# Shaping a minibinder against a PH domain-containing protein

A phenylalanine stood on one strand of the target, a PH domain-containing protein from Rhodobacterales. An 86-residue minibinder rested two helices around this aromatic ring and extended its tail toward neighbouring residues.

Target sequence: MEKFNFIVDVMNNGPIERMESFVHEEFLFFKEYGMQDRGEWLSEIRELVEGDWQFKEPNLVAENEDVLVFNHIVLDDGQKFRVTAVNFSKDGQTWRLSTHRTLIKD

Starting binder: GKEESLEELAEEFKDNKDDPEKLHEISQKIIKLIPEKAEKLDKKTSDEDIKEFISLALEVLEQLVELKKENGLWYSSKKNKEKNII

Structure prediction before any mutation:
């Protein structure tokens, strides 16, 4: 639960510099339509952290020293999605990230 | 039926190294499947099963990394469709 609580706290409360030391130099985020490297990803999440981002319903699925799996809710264009994130660790840092969103029907 | 395993997708990826369109299709399946499988982990999942998932998932993801390095190919230029940031 340590990495989960850390990520939620940094994204909700900042400062983003706390995340920078946690992210491996070879970090890659595997999106459905491409990869982001460390610089690209940190630039995007900095905008969220310095804005008004707050995780909605963050929920821990599994965590150990090698992997963190959690989900959370995202509202986009009036639709609700469950986003599942899988973070793989290397050398105590987040090293590979993969996400997928599923539409939640109401 | 059509529920391919990560191991099967890894084999398909290797078998289609010269077919960029097929590699794109396989990559899409991989990227979707890893979080879907991860959601099913829970506190009752053994350490051995978690390690197996990690090992297989990372093996597959590293194949995508090597494809990008070797060919400059990525499975989509439609980055704007996925808005997940974390």
């Amino acid at each position: 639960m340590e990495k989960f609580n850390f990520i939620v706290d940094v994204m909700n409360n900042g400062p983003i510099e706390r995340m920078e030391s946690f992210v491996h130099e070879e970090f890659l985020f595997f999106k459905e339509y491409g990869m982001q490297d460390r610089g690209e990803w940190l630039s995007e999440i900095r905008e969220l952290v310095e804005g008004d981002w707050q995780f909605k319903e963050p929920n821990l699925v599994a965590e150990n020293e090698d992997v963190l799996v959690f989900n959370h809710i995202v509202l986009d264009d009036g639709q609700k999605f469950r986003v599942t994130a899988v973070n793989f660790s290397k050398d105590g840092q987040t090293w590979r990230l993969s996400t997928h969103r599923t539409l939640i029907k109401d | 039926g059509k529920e391919e395993s990560l191991e099967e997708l890894a084999e398909e990826f290797k078998d289609n190294k010269d077919d960029p369109e097929k590699l794109h299709e396989i990559s899409q399946k991989i990227i979707k499947l890893i979080p879907e499988k991860a959601e099913k982990l829970d506190k009752k999942t053994s350490d051995e099963d978690i390690k197996e998932f990690i090992s297989l998932a990372l093996e597959v993801l590293e194949q995508l990394v090597e494809l990008k390095k070797e060919n400059g190919l990525w499975y989509s230029s439609k980055k704007n469709k996925e808005k997940n940031i974390i």

Every structure and binding effect described here was computed, not measured. Each variant carried mutations in the binder and was compared with the parent sequence, the best design up to that point.

## Val65→Ile

Val65, in helix 3, lay against target Leu28 and Phe30. With isoleucine, predicted binding improved, and this variant became the parent sequence. The extra carbon kept both contacts and reached target Met35, probably filling the hydrophobic patch more completely.

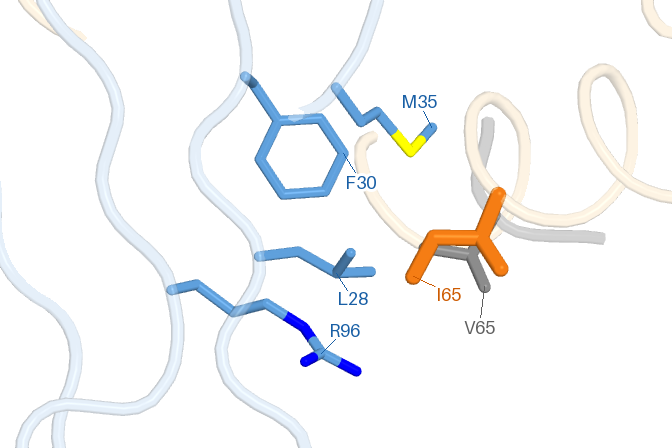
Val65→Ile beside target Leu28, Phe30, Met35 and Arg96, with the old side chain gray, the new one orange and target residues blue. Here and below, any dashes link polar atoms that lie close in one sampled model; the text counts only contacts that most of the models share.

## Glu82→His

Glu82, in the tail, sat near the like-charged target Glu32. Histidine left predicted binding unchanged, so the parent sequence stayed. It only grazed target Lys31, Tyr33 and Arg101, and the repulsion it removed had apparently cost little.

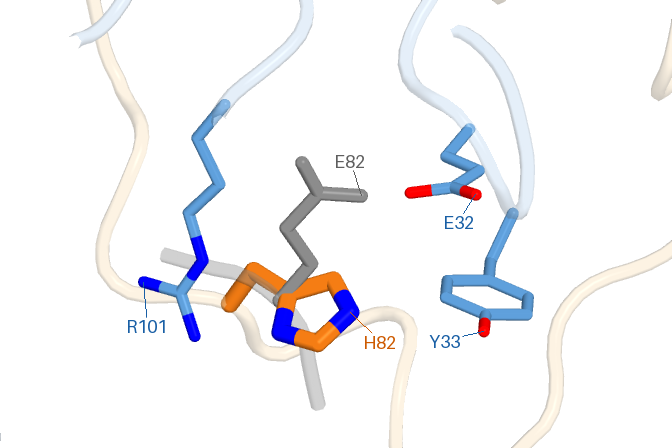
Glu82→His near target Glu32, Tyr33 and Arg101.

## Leu67→Phe

Leu67, in helix 3, had no consistent partner on the target. Predicted binding held steady, and the mutation was dropped. Phenylalanine found no lasting contact either.

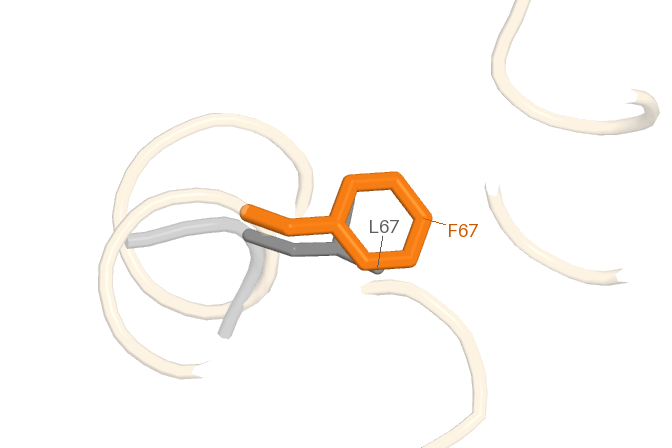
Leu67→Phe, with no target residue close enough to draw.

## Glu39→Arg

Glu39, in helix 2, hydrogen-bonded to target Asn71 and Thr84. Predicted binding fell sharply, ruling out arginine. It bonded to target Thr102 instead, suggesting that its length and donor-only tip suited the original polar pair poorly.

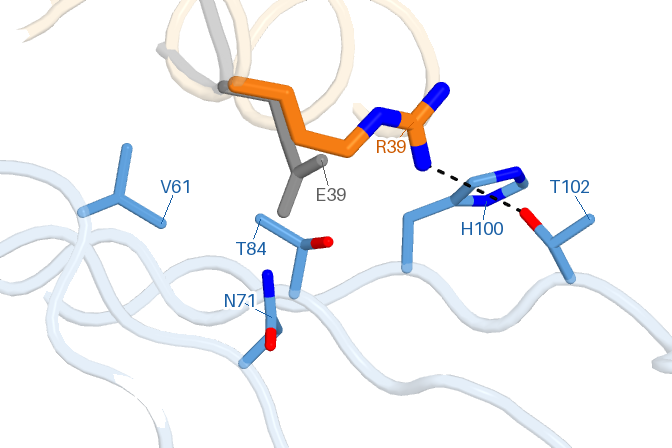
Glu39→Arg near target Asn71, Thr84 and Thr102.

## Ile54→Phe + Glu82→Tyr + Ile86→Val

Ile54, in helix 3, touched target Asp66, Val67 and Phe88, while Glu82 neighboured target Glu32. The terminal Ile86 nestled among target Ile7, Met11, Trp41 and Phe55. Predicted binding was greatly reduced, and the variant was discarded. Phe54 spread onto target Val69 and Val86, Tyr82 scarcely engaged, and the terminal valine lost Ile7. Helix 2 lost contacts with target Val86 and Phe88, perhaps crowded by Phe54, though no mutation was tested alone.

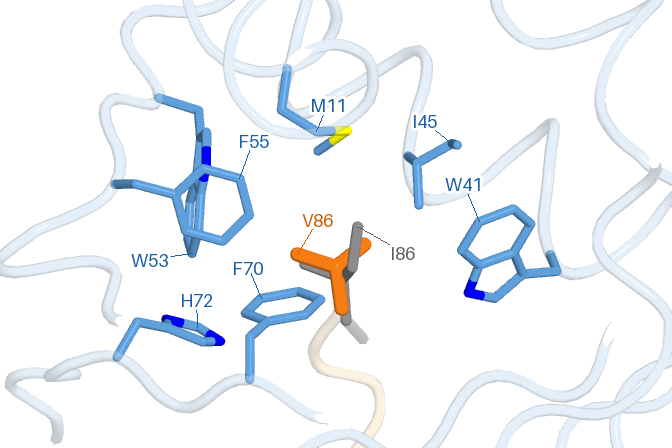
Ile86→Val among target Met11, Trp41, Phe55 and His72.

## Leu41→Phe

Leu41, in the loop after helix 2, skimmed target Val61, Ala62 and Val69. Predicted binding was unchanged, and leucine was retained. The ring settled on Ala62 and Val69, but binder Pro35 lost contacts, possibly offsetting the gain.

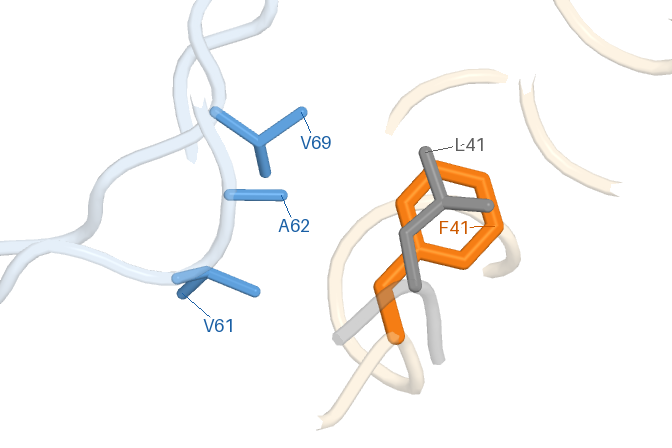
Leu41→Phe beside target Val61, Ala62 and Val69.

## Ile65→Phe

Ile65 spanned target Leu28, Phe30 and Met35. Phenylalanine reduced predicted binding and was rejected. The ring left Leu28 for target Gly34, and helix 2 shifted its contacts. The patch seemed to accommodate one carbon more than valine, but not an aromatic ring.

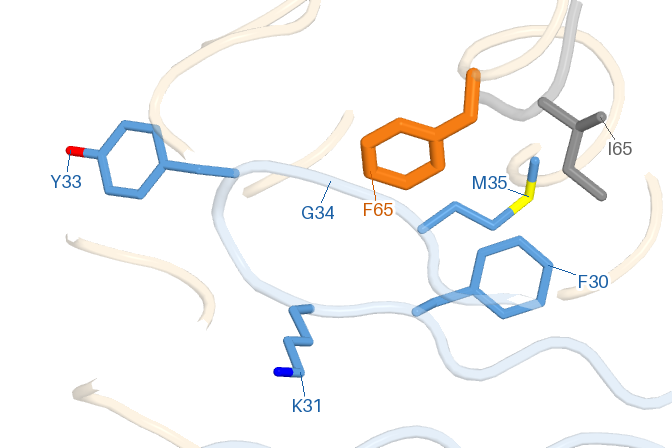
Ile65→Phe near target Phe30, Gly34 and Met35, with the old binder laid onto the new pose.

## Lys32→Tyr + Ser77→Val + Ile85→Phe

Lys32, in helix 2, rested on target His100. In the tail, Ser77 had no stable contact, and Ile85 touched target Glu44 and Leu48, with a backbone hydrogen bond to Trp41. A large reduction in predicted binding eliminated this variant. Yet Tyr32 bonded to target Glu32, Val77 made backbone bonds with target Met35 and Gln36, and Phe85 reached target Trp53. These added contacts did not explain the loss.

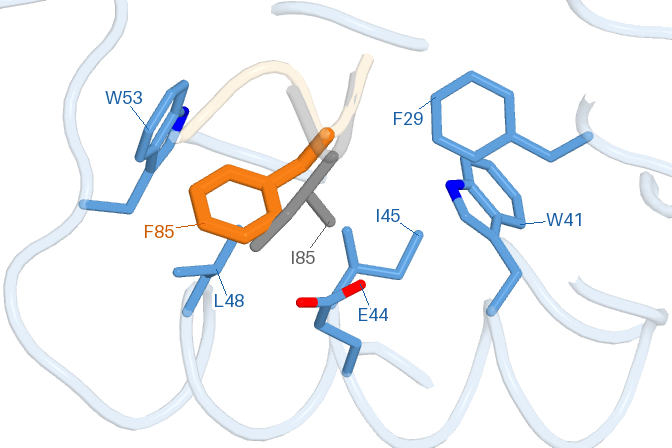
Ile85→Phe among target Trp41, Glu44, Leu48 and Trp53.

## Trp74→Tyr

Trp74, in the tail, covered target Gly34 and Met35. Tyrosine made no appreciable difference to predicted binding and was not adopted. It merely brushed target Glu32, Tyr33 and Gly34, implying that the larger ring had contributed little.

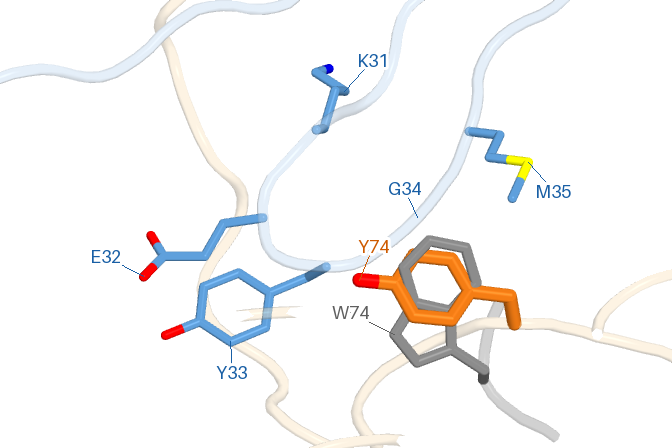
Trp74→Tyr near target Glu32, Tyr33, Gly34 and Met35.

## Leu58→Phe + Ser76→Gly + Asn84→Met

Leu58, in helix 3, contacted target Phe88, Trp95 and Arg96. In the tail, Ser76 shared a backbone hydrogen bond with target Tyr33, and Asn84 lay on target Val83 and Arg101. Predicted binding dropped steeply, so the parent sequence stood. Phe58 left Trp95 for target Phe30, Leu97 and Ser98, Gly76 lost the backbone bond, and Met84 disengaged. Either crowding by the ring or a loosened tail could have been responsible.

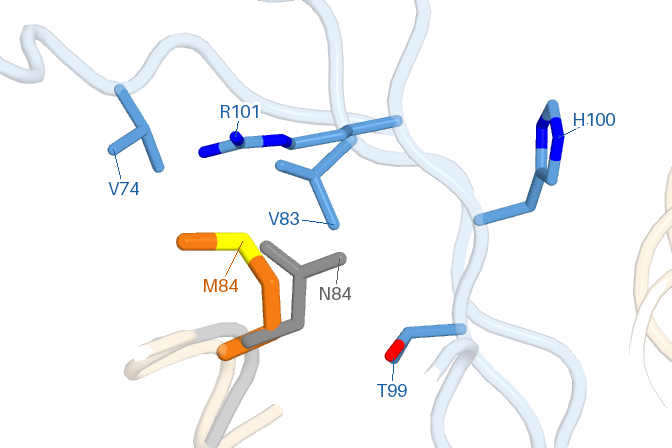
Asn84→Met near target Val83, Thr99 and Arg101.

## Gln28→Arg + Ser76→Gly + Ile85→Asn

Gln28, in helix 2, and Ser76 both hydrogen-bonded to target Tyr33, while Ile85 met target Trp41, Glu44 and Leu48. Predicted binding was essentially unchanged, and the mutations were set aside. Arg28 leaned on Tyr33, but Gly76 and Asn85 largely let go. Those contacts appeared dispensable, making Gly76 an unlikely sole cause of the preceding loss.

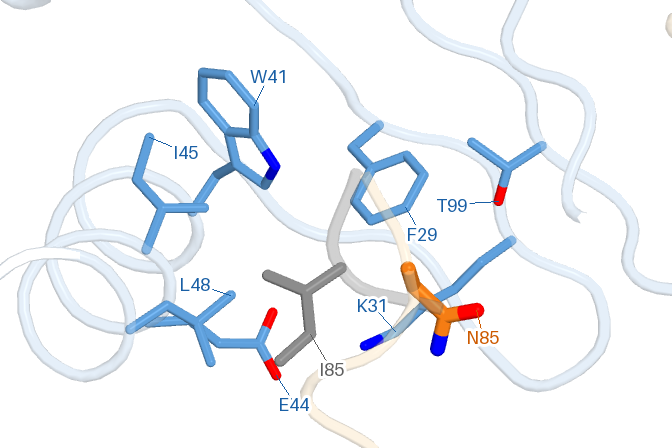
Ile85→Asn near target Phe29, Lys31, Trp41 and Leu48.

## Pro35→Ala + Glu39→Asn + Ile86→Val

Pro35, in helix 2, pressed on target Thr84, Val86 and Ser98 through His100. Glu39 bonded to target Asn71 and Thr84, and Ile86 sat among target Ile7, Met11, Trp41 and Phe55. Together the mutations improved predicted binding, giving a new parent sequence.

Ala35 touched only Thr84 and His100, and Asn39 preserved both hydrogen bonds. The terminal valine kept Met11, Phe55 and a backbone bond to target His72. Elsewhere, binder Phe53 reached target Val86, and binder Asn84 gained a backbone bond to target Thr99. Replacing proline may have relaxed the helix, but no single mutation could be credited. Ile86→Val had also appeared in a much poorer variant, so its effect could not be read from either combination.

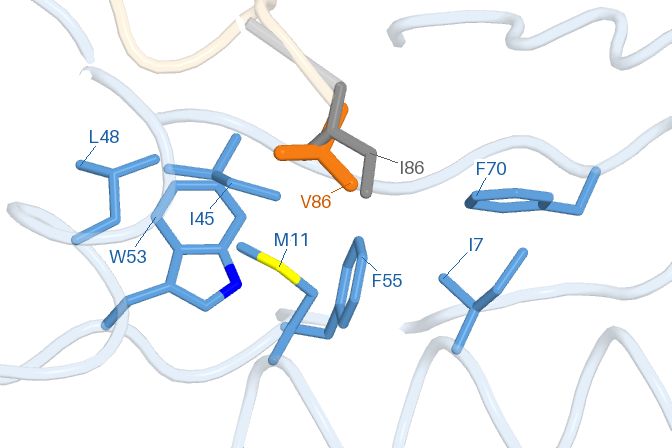
Ile86→Val near target Ile7, Met11 and Phe55.

## Ala38→Lys + Asn39→Tyr + Lys83→Trp

Ala38, in helix 2, fitted against target Val69 and Val86, and Asn39 held target Asn71 and Thr84. Lys83, in the tail, grazed target Trp53, Val74 and Leu75. Predicted binding was severely reduced, and the variant was abandoned. No reliable bound arrangement emerged, leaving the new contacts unknown. A long, charged lysine against two valines was one plausible cause.

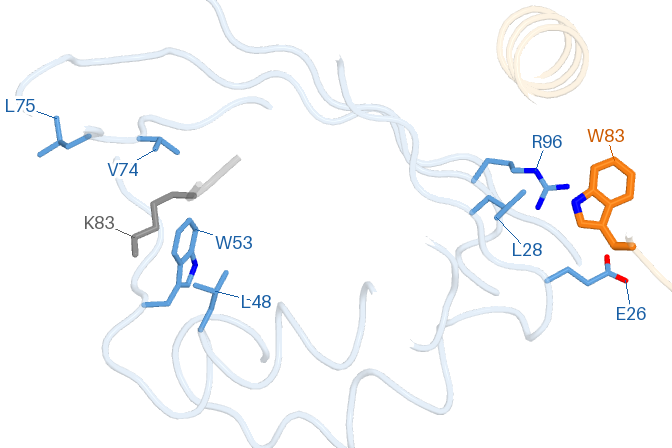
Lys83→Trp near target Trp53, Val74 and Leu75, with the variant laid onto the earlier design's pose.

## Leu61→Ile

Leu61, in helix 3, bridged target Phe30 and Phe88. Its isomer reduced predicted binding, so leucine stayed. Isoleucine kept both partners and added target Arg96, while the tail lost some contacts. Branching nearer the backbone may have suited the helix or the two rings less well.

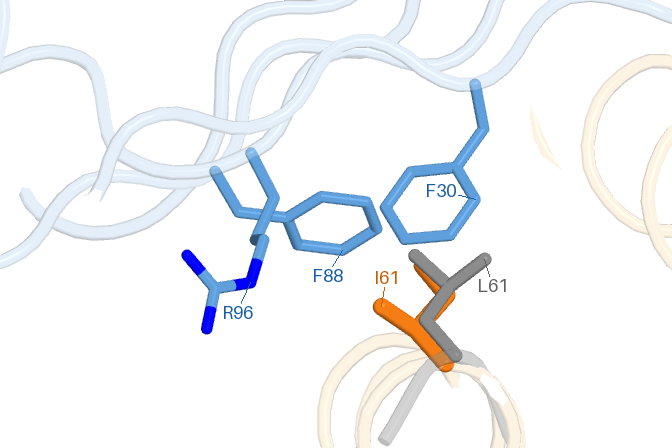
Leu61→Ile beside target Phe30, Phe88 and Arg96.

## Ile54→Met + Ser76→Asp + Lys83→Leu

Ile54 lay on target Asp66, Val67 and Phe88. Ser76 only skimmed target Tyr33 and Gly34, and Lys83 remained loosely engaged. With predicted binding unchanged, the parent sequence was kept. Flexible Met54 reproduced the isoleucine contacts, probably explaining its tolerance. Asp76 stayed peripheral, and Leu83 settled on target Val74.

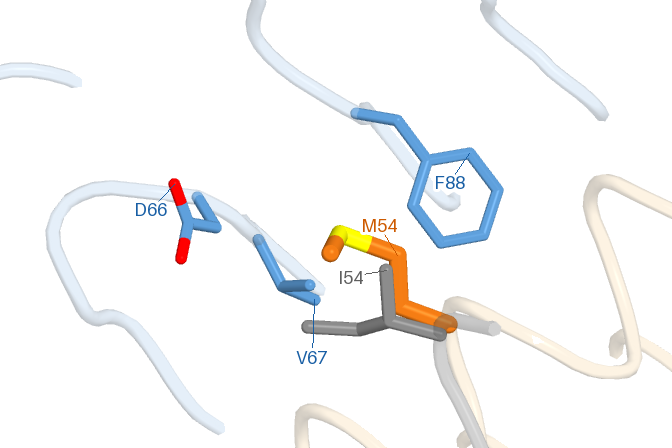
Ile54→Met against target Asp66, Val67 and Phe88.

## His24→Asn

His24, in helix 2, leaned on target Tyr33. Predicted binding stayed level, and histidine remained. Asparagine lost the contact, as did binder Tyr75, suggesting that this edge mattered little.

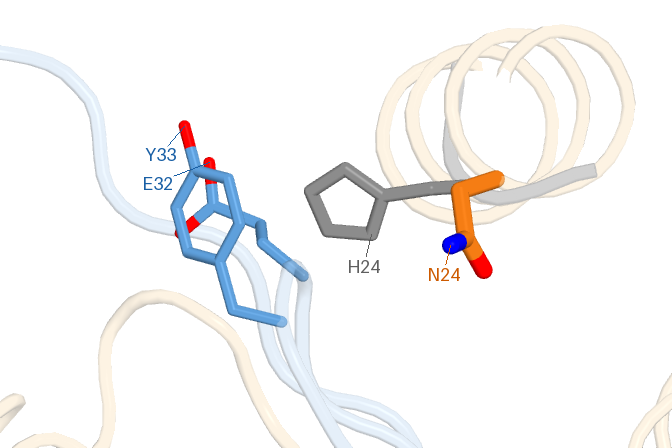
His24→Asn near target Glu32 and Tyr33.

## Ala57→Ser

Ala57, in helix 3, faced target Phe88. Serine left predicted binding about where it was and was not carried forward. It kept the contact, presumably being small enough to fit.

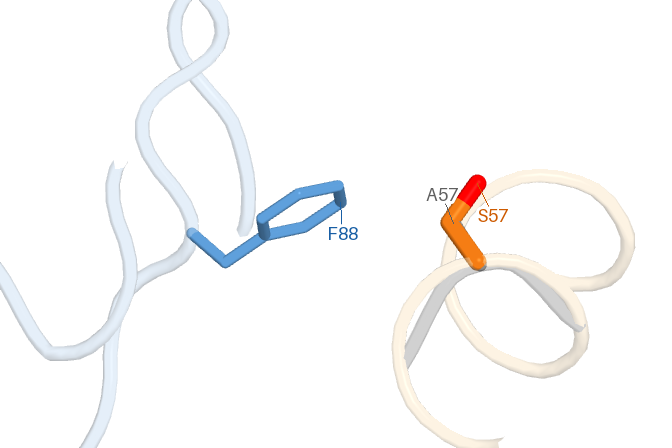
Ala57→Ser against target Phe88.

## Ile85→Asn

Ile85 touched target Phe29, Glu44, Ile45 and Leu48, its backbone bonded to Trp41. Predicted binding was unchanged, and isoleucine was kept. Asparagine retained the backbone bond and traded the packing for a hydrogen bond to Glu44. A hydrophobic side chain seemed optional here.

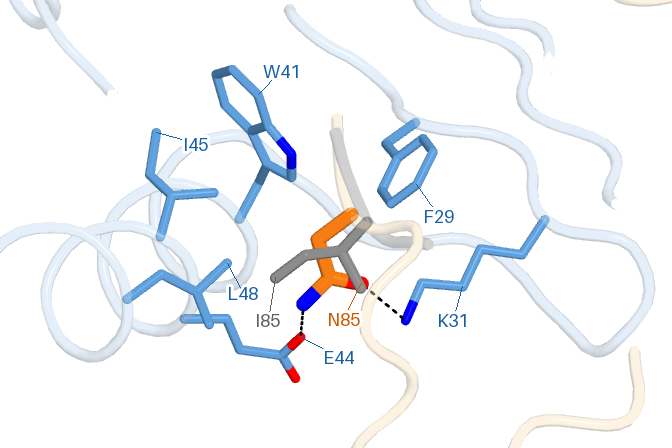
Ile85→Asn among target Phe29, Trp41, Glu44 and Leu48.

## The final design and the target's preferences

The best design carried Val65→Ile + Pro35→Ala + Glu39→Asn + Ile86→Val. Its interface was modelled with confidence, and its predicted binding exceeded that of the starting binder.

Final binder: GKEESLEELAEEFKDNKDDPEKLHEISQKIIKLIAEKANKLDKKTSDEDIKEFISLALEVLEQLIELKKENGLWYSSKKNKEKNIV

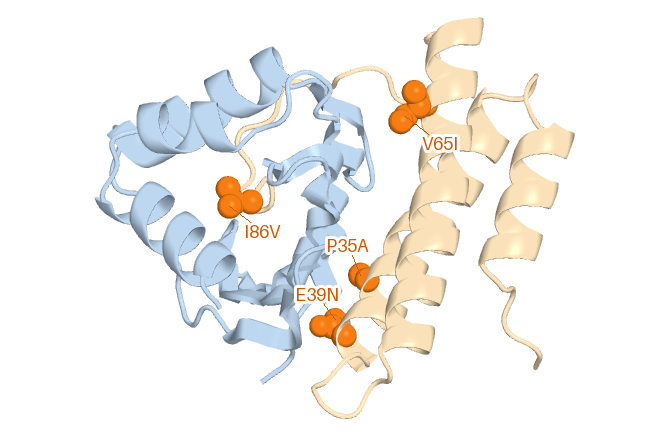
The final complex, with the target pale blue, the binder pale orange and side chains that differ from the start as orange spheres.

The predictions favored a close-fitting, largely aliphatic face on helix 3 over target Leu28, Phe30 and Phe88. This meant isoleucine at binder position 65, leucine at 58 and 61, isoleucine or methionine at 54, and a small residue at 57. Binder Glu62 bordered this face with a salt bridge to target Arg96.

On helix 2, the favored design placed alanines at 35 and 38, and at 39 an asparagine bonded to target Asn71 and Thr84. The tail lay with Asn84 on target Val83 and Arg101, and ended in an aliphatic residue against target Met11 and Phe55. Binder positions 24, 41, 67, 74, 76, 82 and 85 tolerated at least some substitution.

The predictions argued against Arg39, Ile61 and Phe65 in the binder and, less certainly, against bulky residues at 38, 54 and 58, which were tested only in combinations. They favored side chains that fitted the existing surface over larger ones that merely touched more of it.